A nanobody against a DUF4325 protein

The target, a DUF4325 domain-containing protein from Caldicellulosiruptor, or possibly one domain of it: MIKLSEFGSIVCSRKNGEIVREKILEEIKNGNIVEINFEGVEMINHSFADEAFGKLLYDLPVDVFKNRIKFIKANDDVKGIIKMAIAERYRLIEEEKKIAV

The starting nanobody: QVQLQESGGGLVQAGGSLRLSCAASGRTFSNMNIGWFRQAPGKEREFVATVKSSNSKAVYADFVKGRFTLSRDNAKNMVYLQMNSLKPEDTAVYYCGAHFDINFDGGDDEMDYWGQGTQVTVSS

Folding the sequences together gives this model.
């Protein structure tokens, strides 16, 4: 379990996003299902969410991302930001594939 | 930004069939859960059928089970709703809805993207 409240109630930096992403990747490498706990987190921003979660889409197969990463106790605003970050990163990955044609 | 476009609606006599199509823009479609919803005049939008990206199994509302078949073609970015044995009470605007398959606790079945809808009219 990764407790994001350890970074505070407002989590906004790409540096903390990188730390969280690296923790997630280490747990996946160890064969674990990763629970990301947002209890006590009131707010995140897009930069943190993209760095921590969006960029996982470069490192993980989509089925691993869907089945091995669980977001728990996120409030509605935090859920919305996670959704936006993942959607935007999917869009960027698609654009990169078009350029690589 | 995901854009959805429904097609295949029209006028059909009771007992007839229609096939609705939902086309999505972009190649991210394969990562999305897709659902069909409908709204009759003066009624709230109601769930019809959904298919998840993770296992491609369809789930149907009880009132349409056995008459409608949902299928998914990720290569073409298409979802189809085959509607058989149509009844006048199936008359509605049919909407395609989508959201990314993200594992939140408690479930999150709200669709984040919607098409403009296609009219289905079933005459008696």
């Amino acid at each position: 379990m990764i407790k994001l409240s350890e970074f505070g109630s407002i989590v906004c930096s790409r540096k903390n996003g990188e730390i969280v992403r690296e923790k997630i990747l280490e747990e996946i490498k160890n064969g674990n299902i990763v629970e990301i706990n947002f209890e006590g987190v009131e707010m995140i921003n897009h930069s943190f969410a993209d760095e921590a979660f969006g960029k996982l889409l470069y490192d993980l197969p989509v089925d691993v991302f869907k089945n091995r990463i669980k977001f728990i106790k996120a409030n509605d605003d935090v859920k919305g930001i996670i959704k936006m970050a993942i959607a935007e990163r999917y869009r960027l990955i698609e654009e990169e594939k078009k350029i690589a044609v | 930004q995901v854009q959805l476009q429904e097609s295949g609606g029209g006028l059909v006599q009771a007992g007839g069939s229609l096939r609705l199509s939902c086309a999505a823009s972009g190649r991210t479609f394969s990562n999305m859960n897709i659902g069909w919803f409908r709204q009759a005049p003066g009624k709230e939008r109601e769930f019809v059928a959904t298919v998840k990206s993770s296992n491609s199994k369809a789930v149907y509302a009880d009132f349409v089970k056995g008459r409608f078949t949902l299928s998914r073609d990720n290569a073409k970015n298409m979802v189809y709703l085959q509607m058989n044995s149509l009844k006048p009470e199936d008359t509605a605007v049919y909407y395609c809805g989508a959201h990314f398959d993200i594992n939140f606790d408690g479930g999150d079945d709200e669709m984040d993207y919607w098409g403009q809808g296609t009219q289905v009219t079933v005459s008696s």

The site combines helical residues, including K66, K83, I86 and Y90, with a strand running through F71. The nanobody meets it mainly with CDR3, while CDR1 lies against Y90. Numbering is sequential along each chain. Every structure and outcome here is computed, and nothing has been measured.

We begin with the starting nanobody as our working design. Its I102 packs against target F71, K83 and I86. Does I102D raise predicted binding? It doesn't; it lowers it sharply. No reliable pose emerges, probably because burying a charge against nonpolar side chains is costly.

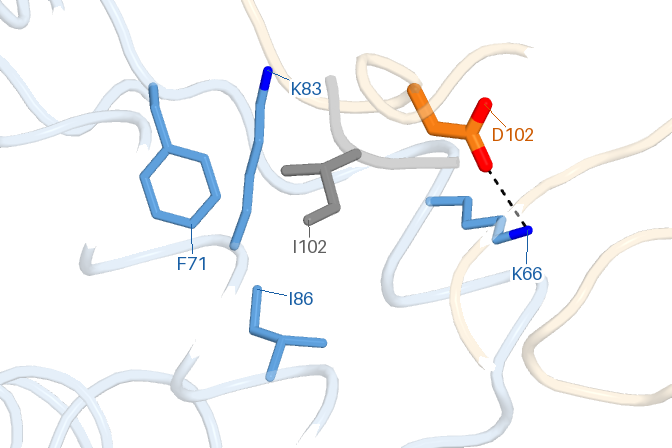
I102D near target F71, K83 and I86, with the old side chain gray, the new one orange and target residues blue. Here and below, any dashes link polar atoms that lie close in one sampled model; the discussion ignores those that don't recur across predictions.

Binder F104 sits among target F71, K79, I82 and K83. Which is predicted to bind more tightly, the F104Y variant or the working design? The working design, by far. The variant cannot be placed confidently; perhaps the added hydroxyl finds neither room nor a partner.

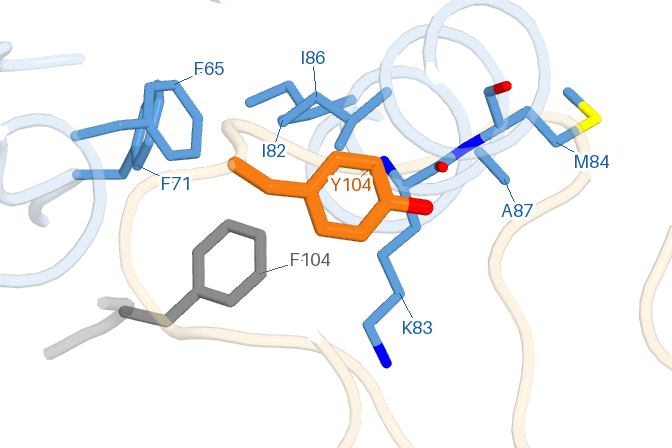
F104Y laid onto the earlier pose, near target F71, I82 and K83.

Binder S53 hydrogen-bonds to target K66. Binder N103 and D105 pair backbones with target F71 and touch K70 and I72 respectively, and D105 also bonds to K73's backbone. Do S53E, N103D and D105L together weaken modelled binding? Yes, greatly. The pose becomes uncertain. Disturbed strand pairing is plausible, but we cannot single out one mutation.

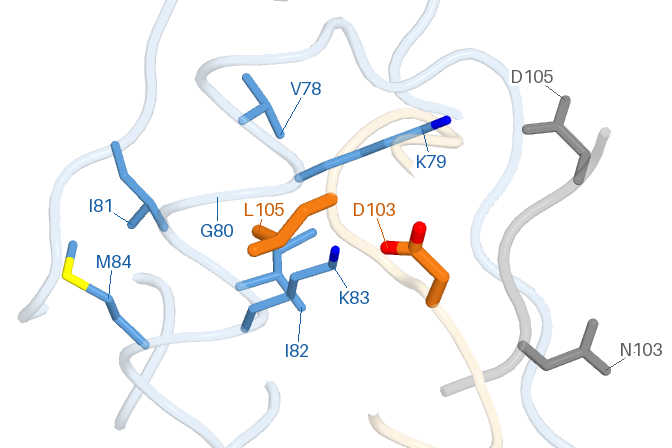
D105L and N103D laid onto the earlier pose, with target V78 through M84.

Binder R27 touches target E94, T28 touches target Y90, and F104 occupies its pocket beside target F71. Do R27Q, T28I and F104I raise predicted binding? They don't; they lower it. With no trustworthy pose, the lost aromatic ring is only one suspect.

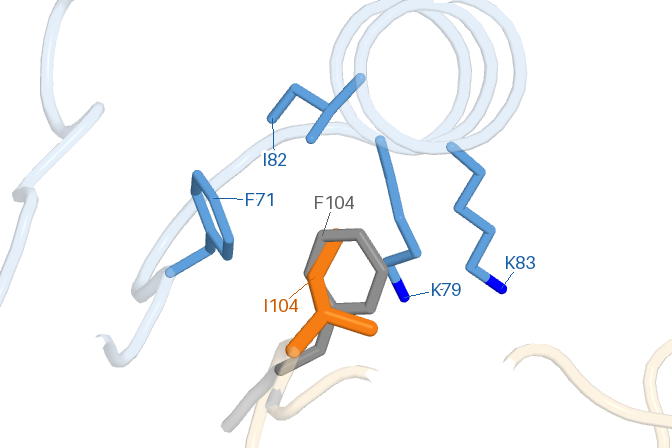
F104I with target F71, K79, I82 and K83.

Now change only the binder's ring against target F71 and I82. Which should bind more tightly, F104L or the working design? The working design, by a wide margin. The variant has no dependable pose. Leucine is hydrophobic too, so the pocket seems to require phenylalanine's size and flat shape.

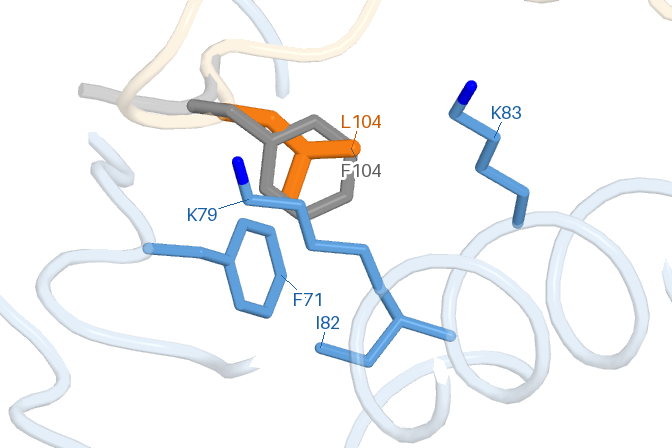
F104L with target F71, K79, I82 and K83.

Binder S30 only grazes target K66. Does S30E make the nanobody a poorer binder in the model? No, a better one, and we keep it. E30 still just brushes K66, while binder D108 gains packing on target K83. An acid may suit this lysine-rich surface, though the contacts do not establish why.

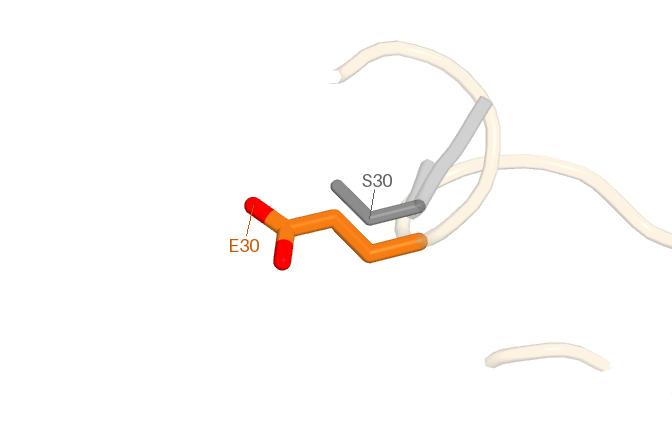
S30E, with no target residue close enough to draw.

Binder N31 rests on target Y90, S54 skims target N67, and F100 packs on target A87 and Y90. Do N31M, S54N and F100W raise predicted binding? They do, and all three join the working design. M31 adds target F65 and K66, W100 adds K83 and I86, and N54 grazes K66. Binder R27 and E30 now reach Y90, E30 with a hydrogen bond, and E30 touches V62, although binder I102 and D108 lose packing on K83. Broader nonpolar coverage probably helps, but the credit belongs to the set.

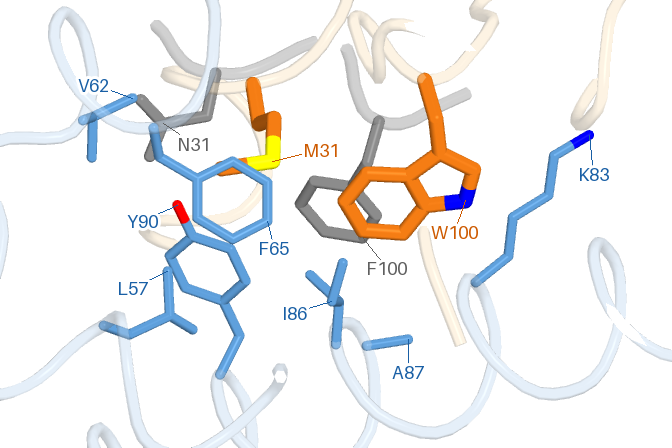
N31M and F100W with target V62, F65, K83, I86, A87 and Y90.

Binder D101 lies against target K66. Which has the stronger predicted binding, D101P or the working design? The working design, by a long way. Proline still touches K66, but binder R27 leaves target Y90 and E30 leaves V62. Removing an acid beside a lysine and constraining the loop could both contribute.

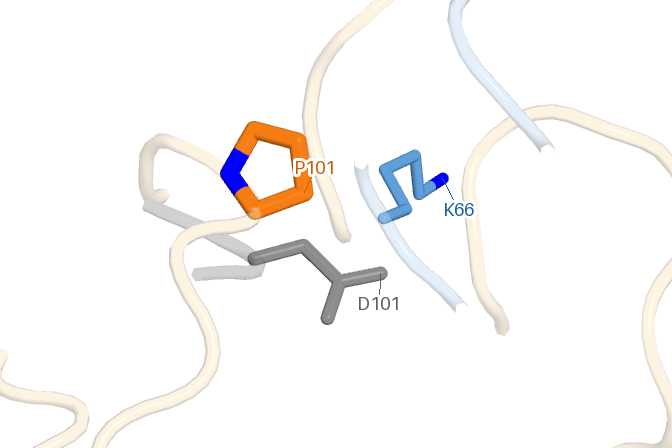
D101P beside target K66.

Binder I102 now contacts target F71 and I86. Is I102L expected to weaken binding? No; the two are about equally effective, and I102 stays. Leucine keeps I86 and trades F71 for F65, suggesting that this patch accepts either nonpolar shape.

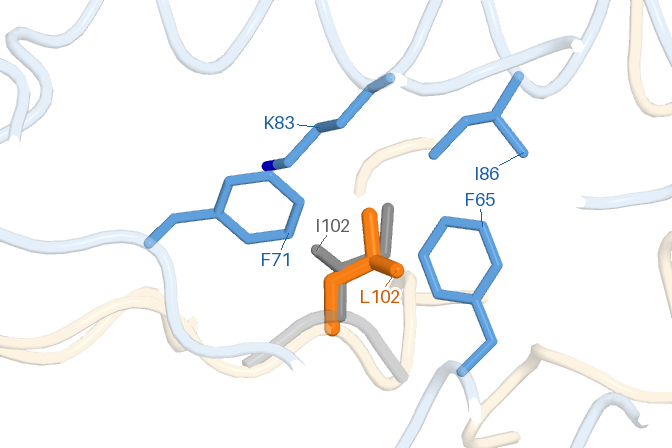
I102L with target F65, F71, K83 and I86.

Binder D105 lies along target F71 and I72 and bonds to K73's backbone. Does D105W raise predicted binding? It doesn't; binding falls steeply. No convincing pose remains. A bulky ring probably fits poorly where a small polar group met the backbone.

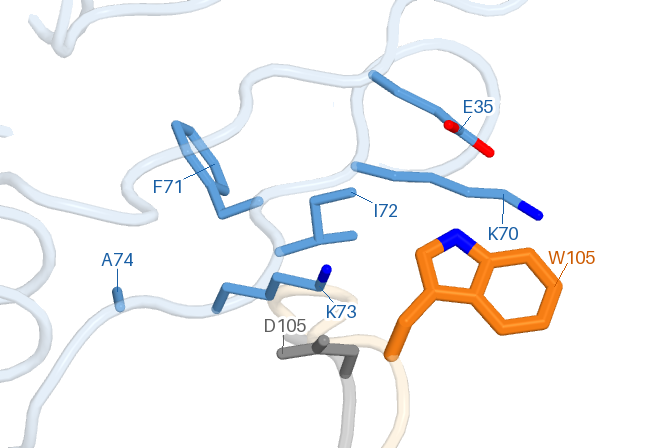
D105W beside target K70 through A74.

Binder D112 packs against target K83 and forms a salt bridge with it. Which does the model favor, D112E or the working design? The working design, strongly. The bridge survives but that packing goes, while binder W100 loses target I86 and R27 loses Y90. Apparently the longer acid shifts the fit, so charge alone is not enough.

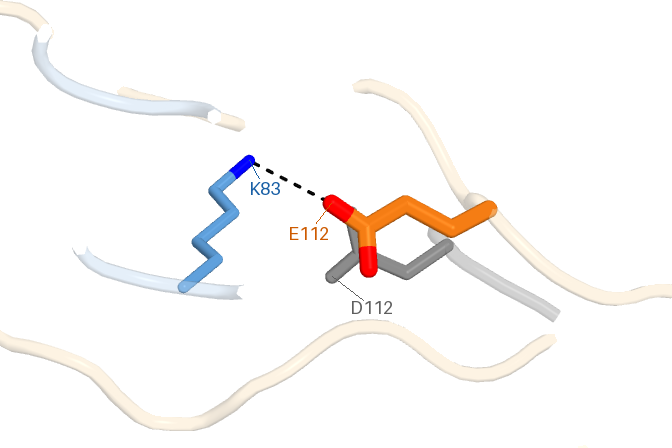
D112E beside target K83.

Binder W100 spans target K83 to Y90, F104 fills its pocket, and D105 holds the target strand. Do W100M, F104I and D105E reduce predicted binding? Yes, severely. E105 keeps the strand contacts, but M100 misses target Y90 and I104 misses I82. Lost aromatic packing is a likely cause, though these mutations are not separated.

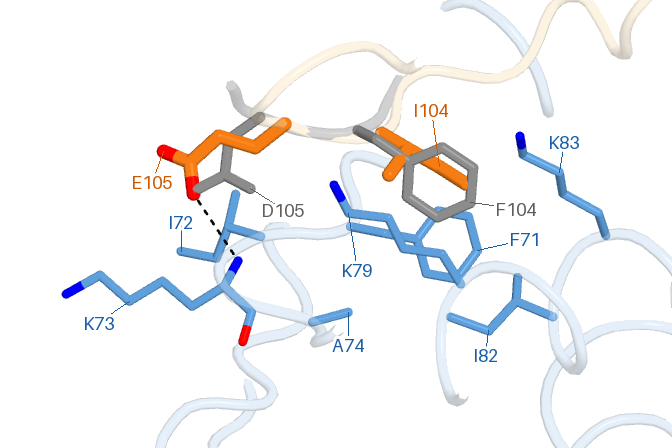
D105E and F104I with target F71, I72, K73, K79, I82 and K83.

Binder R27 touches target Y90 and E94, near the like charge of K97. Binder S53 bonds to target K66, and D105 to K73's backbone. Do R27K, S53T and D105A improve predicted binding? They don't; they lower it. K27 and T53 preserve the packing and hydrogen bond, and binder D101 gains a salt bridge to K66. But A105 loses the K73 bond and binder E30 its backbone bond to K66, which may explain the decline.

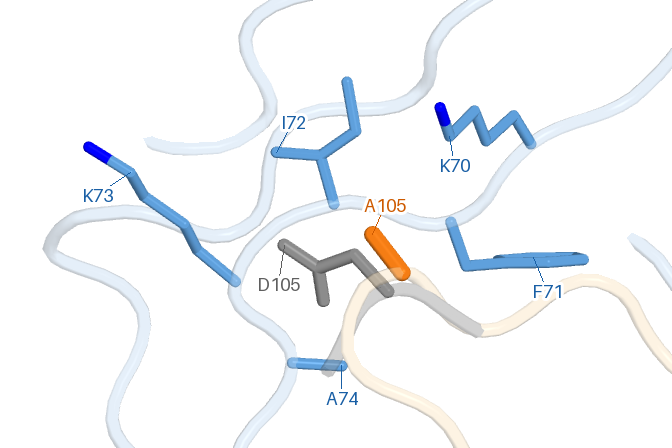
D105A beside target K70 through A74.

Binder N103 touches target K70 and pairs with F71, while D108 and D112 form salt bridges with target K83. Which should bind better, the working design or a variant with N103Q, D108Y and D112E? The working design, by far. Q103 keeps its contacts and E112 its bridge, but Y108 finds no stable partner, and binder D109 steps in at K83. D112E was very costly alone, so we cannot judge the other two.

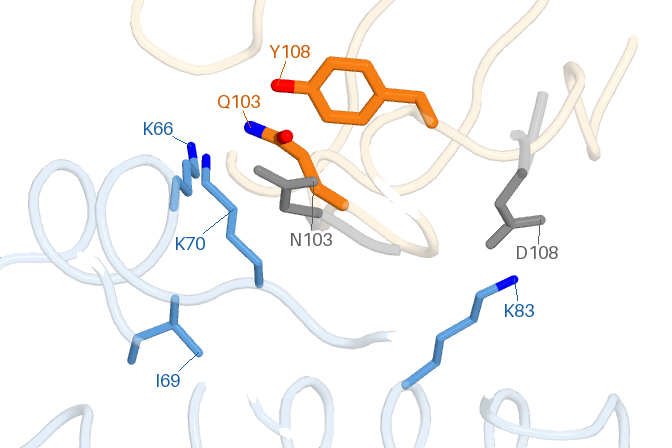
N103Q and D108Y with target K66, I69, K70 and K83.

Return to binder I102, against target F71 and I86. Does I102Q weaken modelled binding? Yes, drastically, leaving the pose unresolved. Taken with aspartate and leucine, this suggests that even uncharged polarity is unwelcome here.

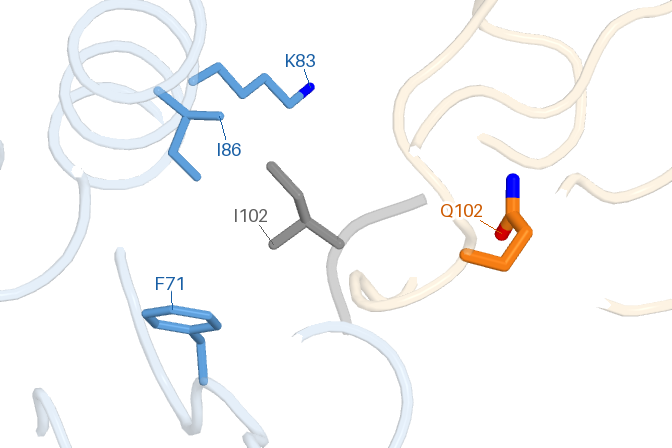
I102Q laid onto the earlier pose, near target F71, K83 and I86.

Binder T28 leans on target Y90. Does T28A raise predicted binding? It does, and it enters the working design. Alanine still packs on Y90. A smaller group may sit more comfortably against the ring, but the unchanged contacts offer no explanation.

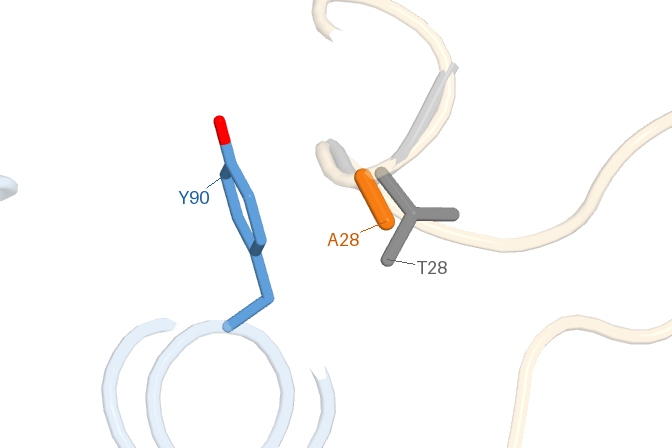
T28A beside target Y90.

Binder E30 touches target V62 and bonds to Y90 and K66, F104 sits in its pocket, and D105 bonds to target K73. Which is predicted to bind more tightly, the working design or one with E30K, F104W and D105T? The working design, by a large margin. W104 keeps the same neighbors, but K30 loses V62 and Y90, and T105 loses I72 and K73. Those losses, a crowded pocket or added positive charge could each matter.

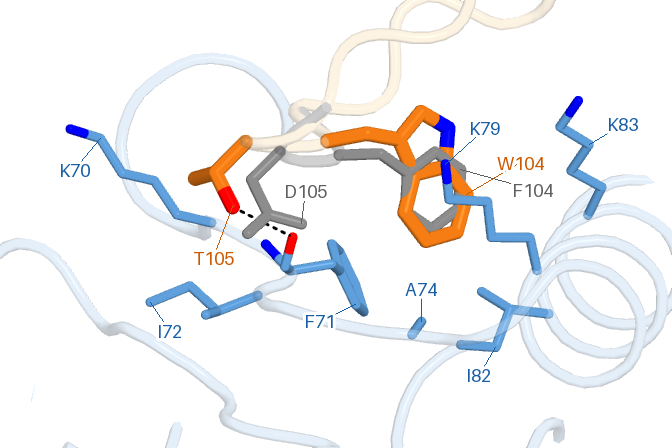
F104W and D105T with target K70, F71, I72, K79, I82 and K83.

Binder G107 makes only glancing contact with target K79. Does G107S lower predicted binding? No; it is essentially level, and G107 stays. Serine makes no lasting contact, so this position probably contributes little directly.

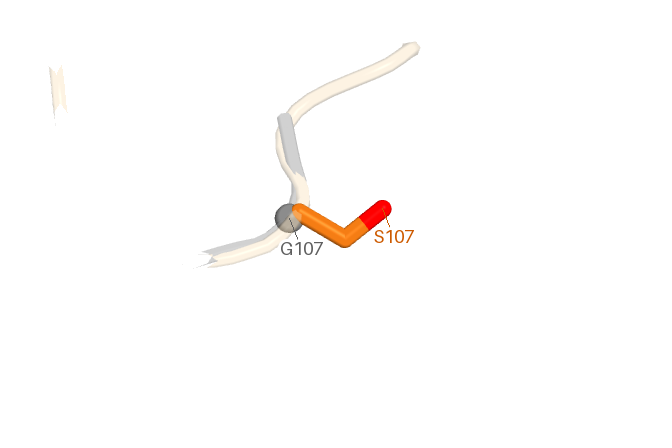
G107S, with no target residue close enough to draw.

The best design overall carries T28A, S30E, N31M, S54N and F100W. It has a confidently modelled interface and is predicted to bind far better than the start.

Its sequence is: QVQLQESGGGLVQAGGSLRLSCAASGRAFEMMNIGWFRQAPGKEREFVATVKSNNSKAVYADFVKGRFTLSRDNAKNMVYLQMNSLKPEDTAVYYCGAHWDINFDGGDDEMDYWGQGTQVTVSS

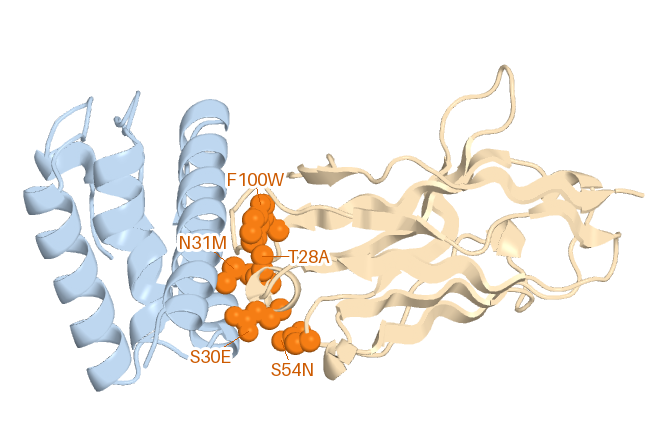
The final complex, target pale blue and binder pale orange, with side chains that differ from the start as orange spheres.

What does this target want? The predictions favor a nonpolar CDR3 core: isoleucine or leucine at binder 102 against target I86, and phenylalanine at 104 beside target F71 and I82. Next to it, binder N103 and D105 pair with the target strand, and D105 also holds K73's backbone. Around target Y90 they favor a small A28, an acidic E30, and the broad packing of M31 and W100, the latter two supported only as part of a set. Binder D101 lies by target K66, and D108 and D112 meet K83.

The same predictions argue against polar groups at binder 102, replacing F104, proline at 101, great bulk at 105, and a longer acid at 112.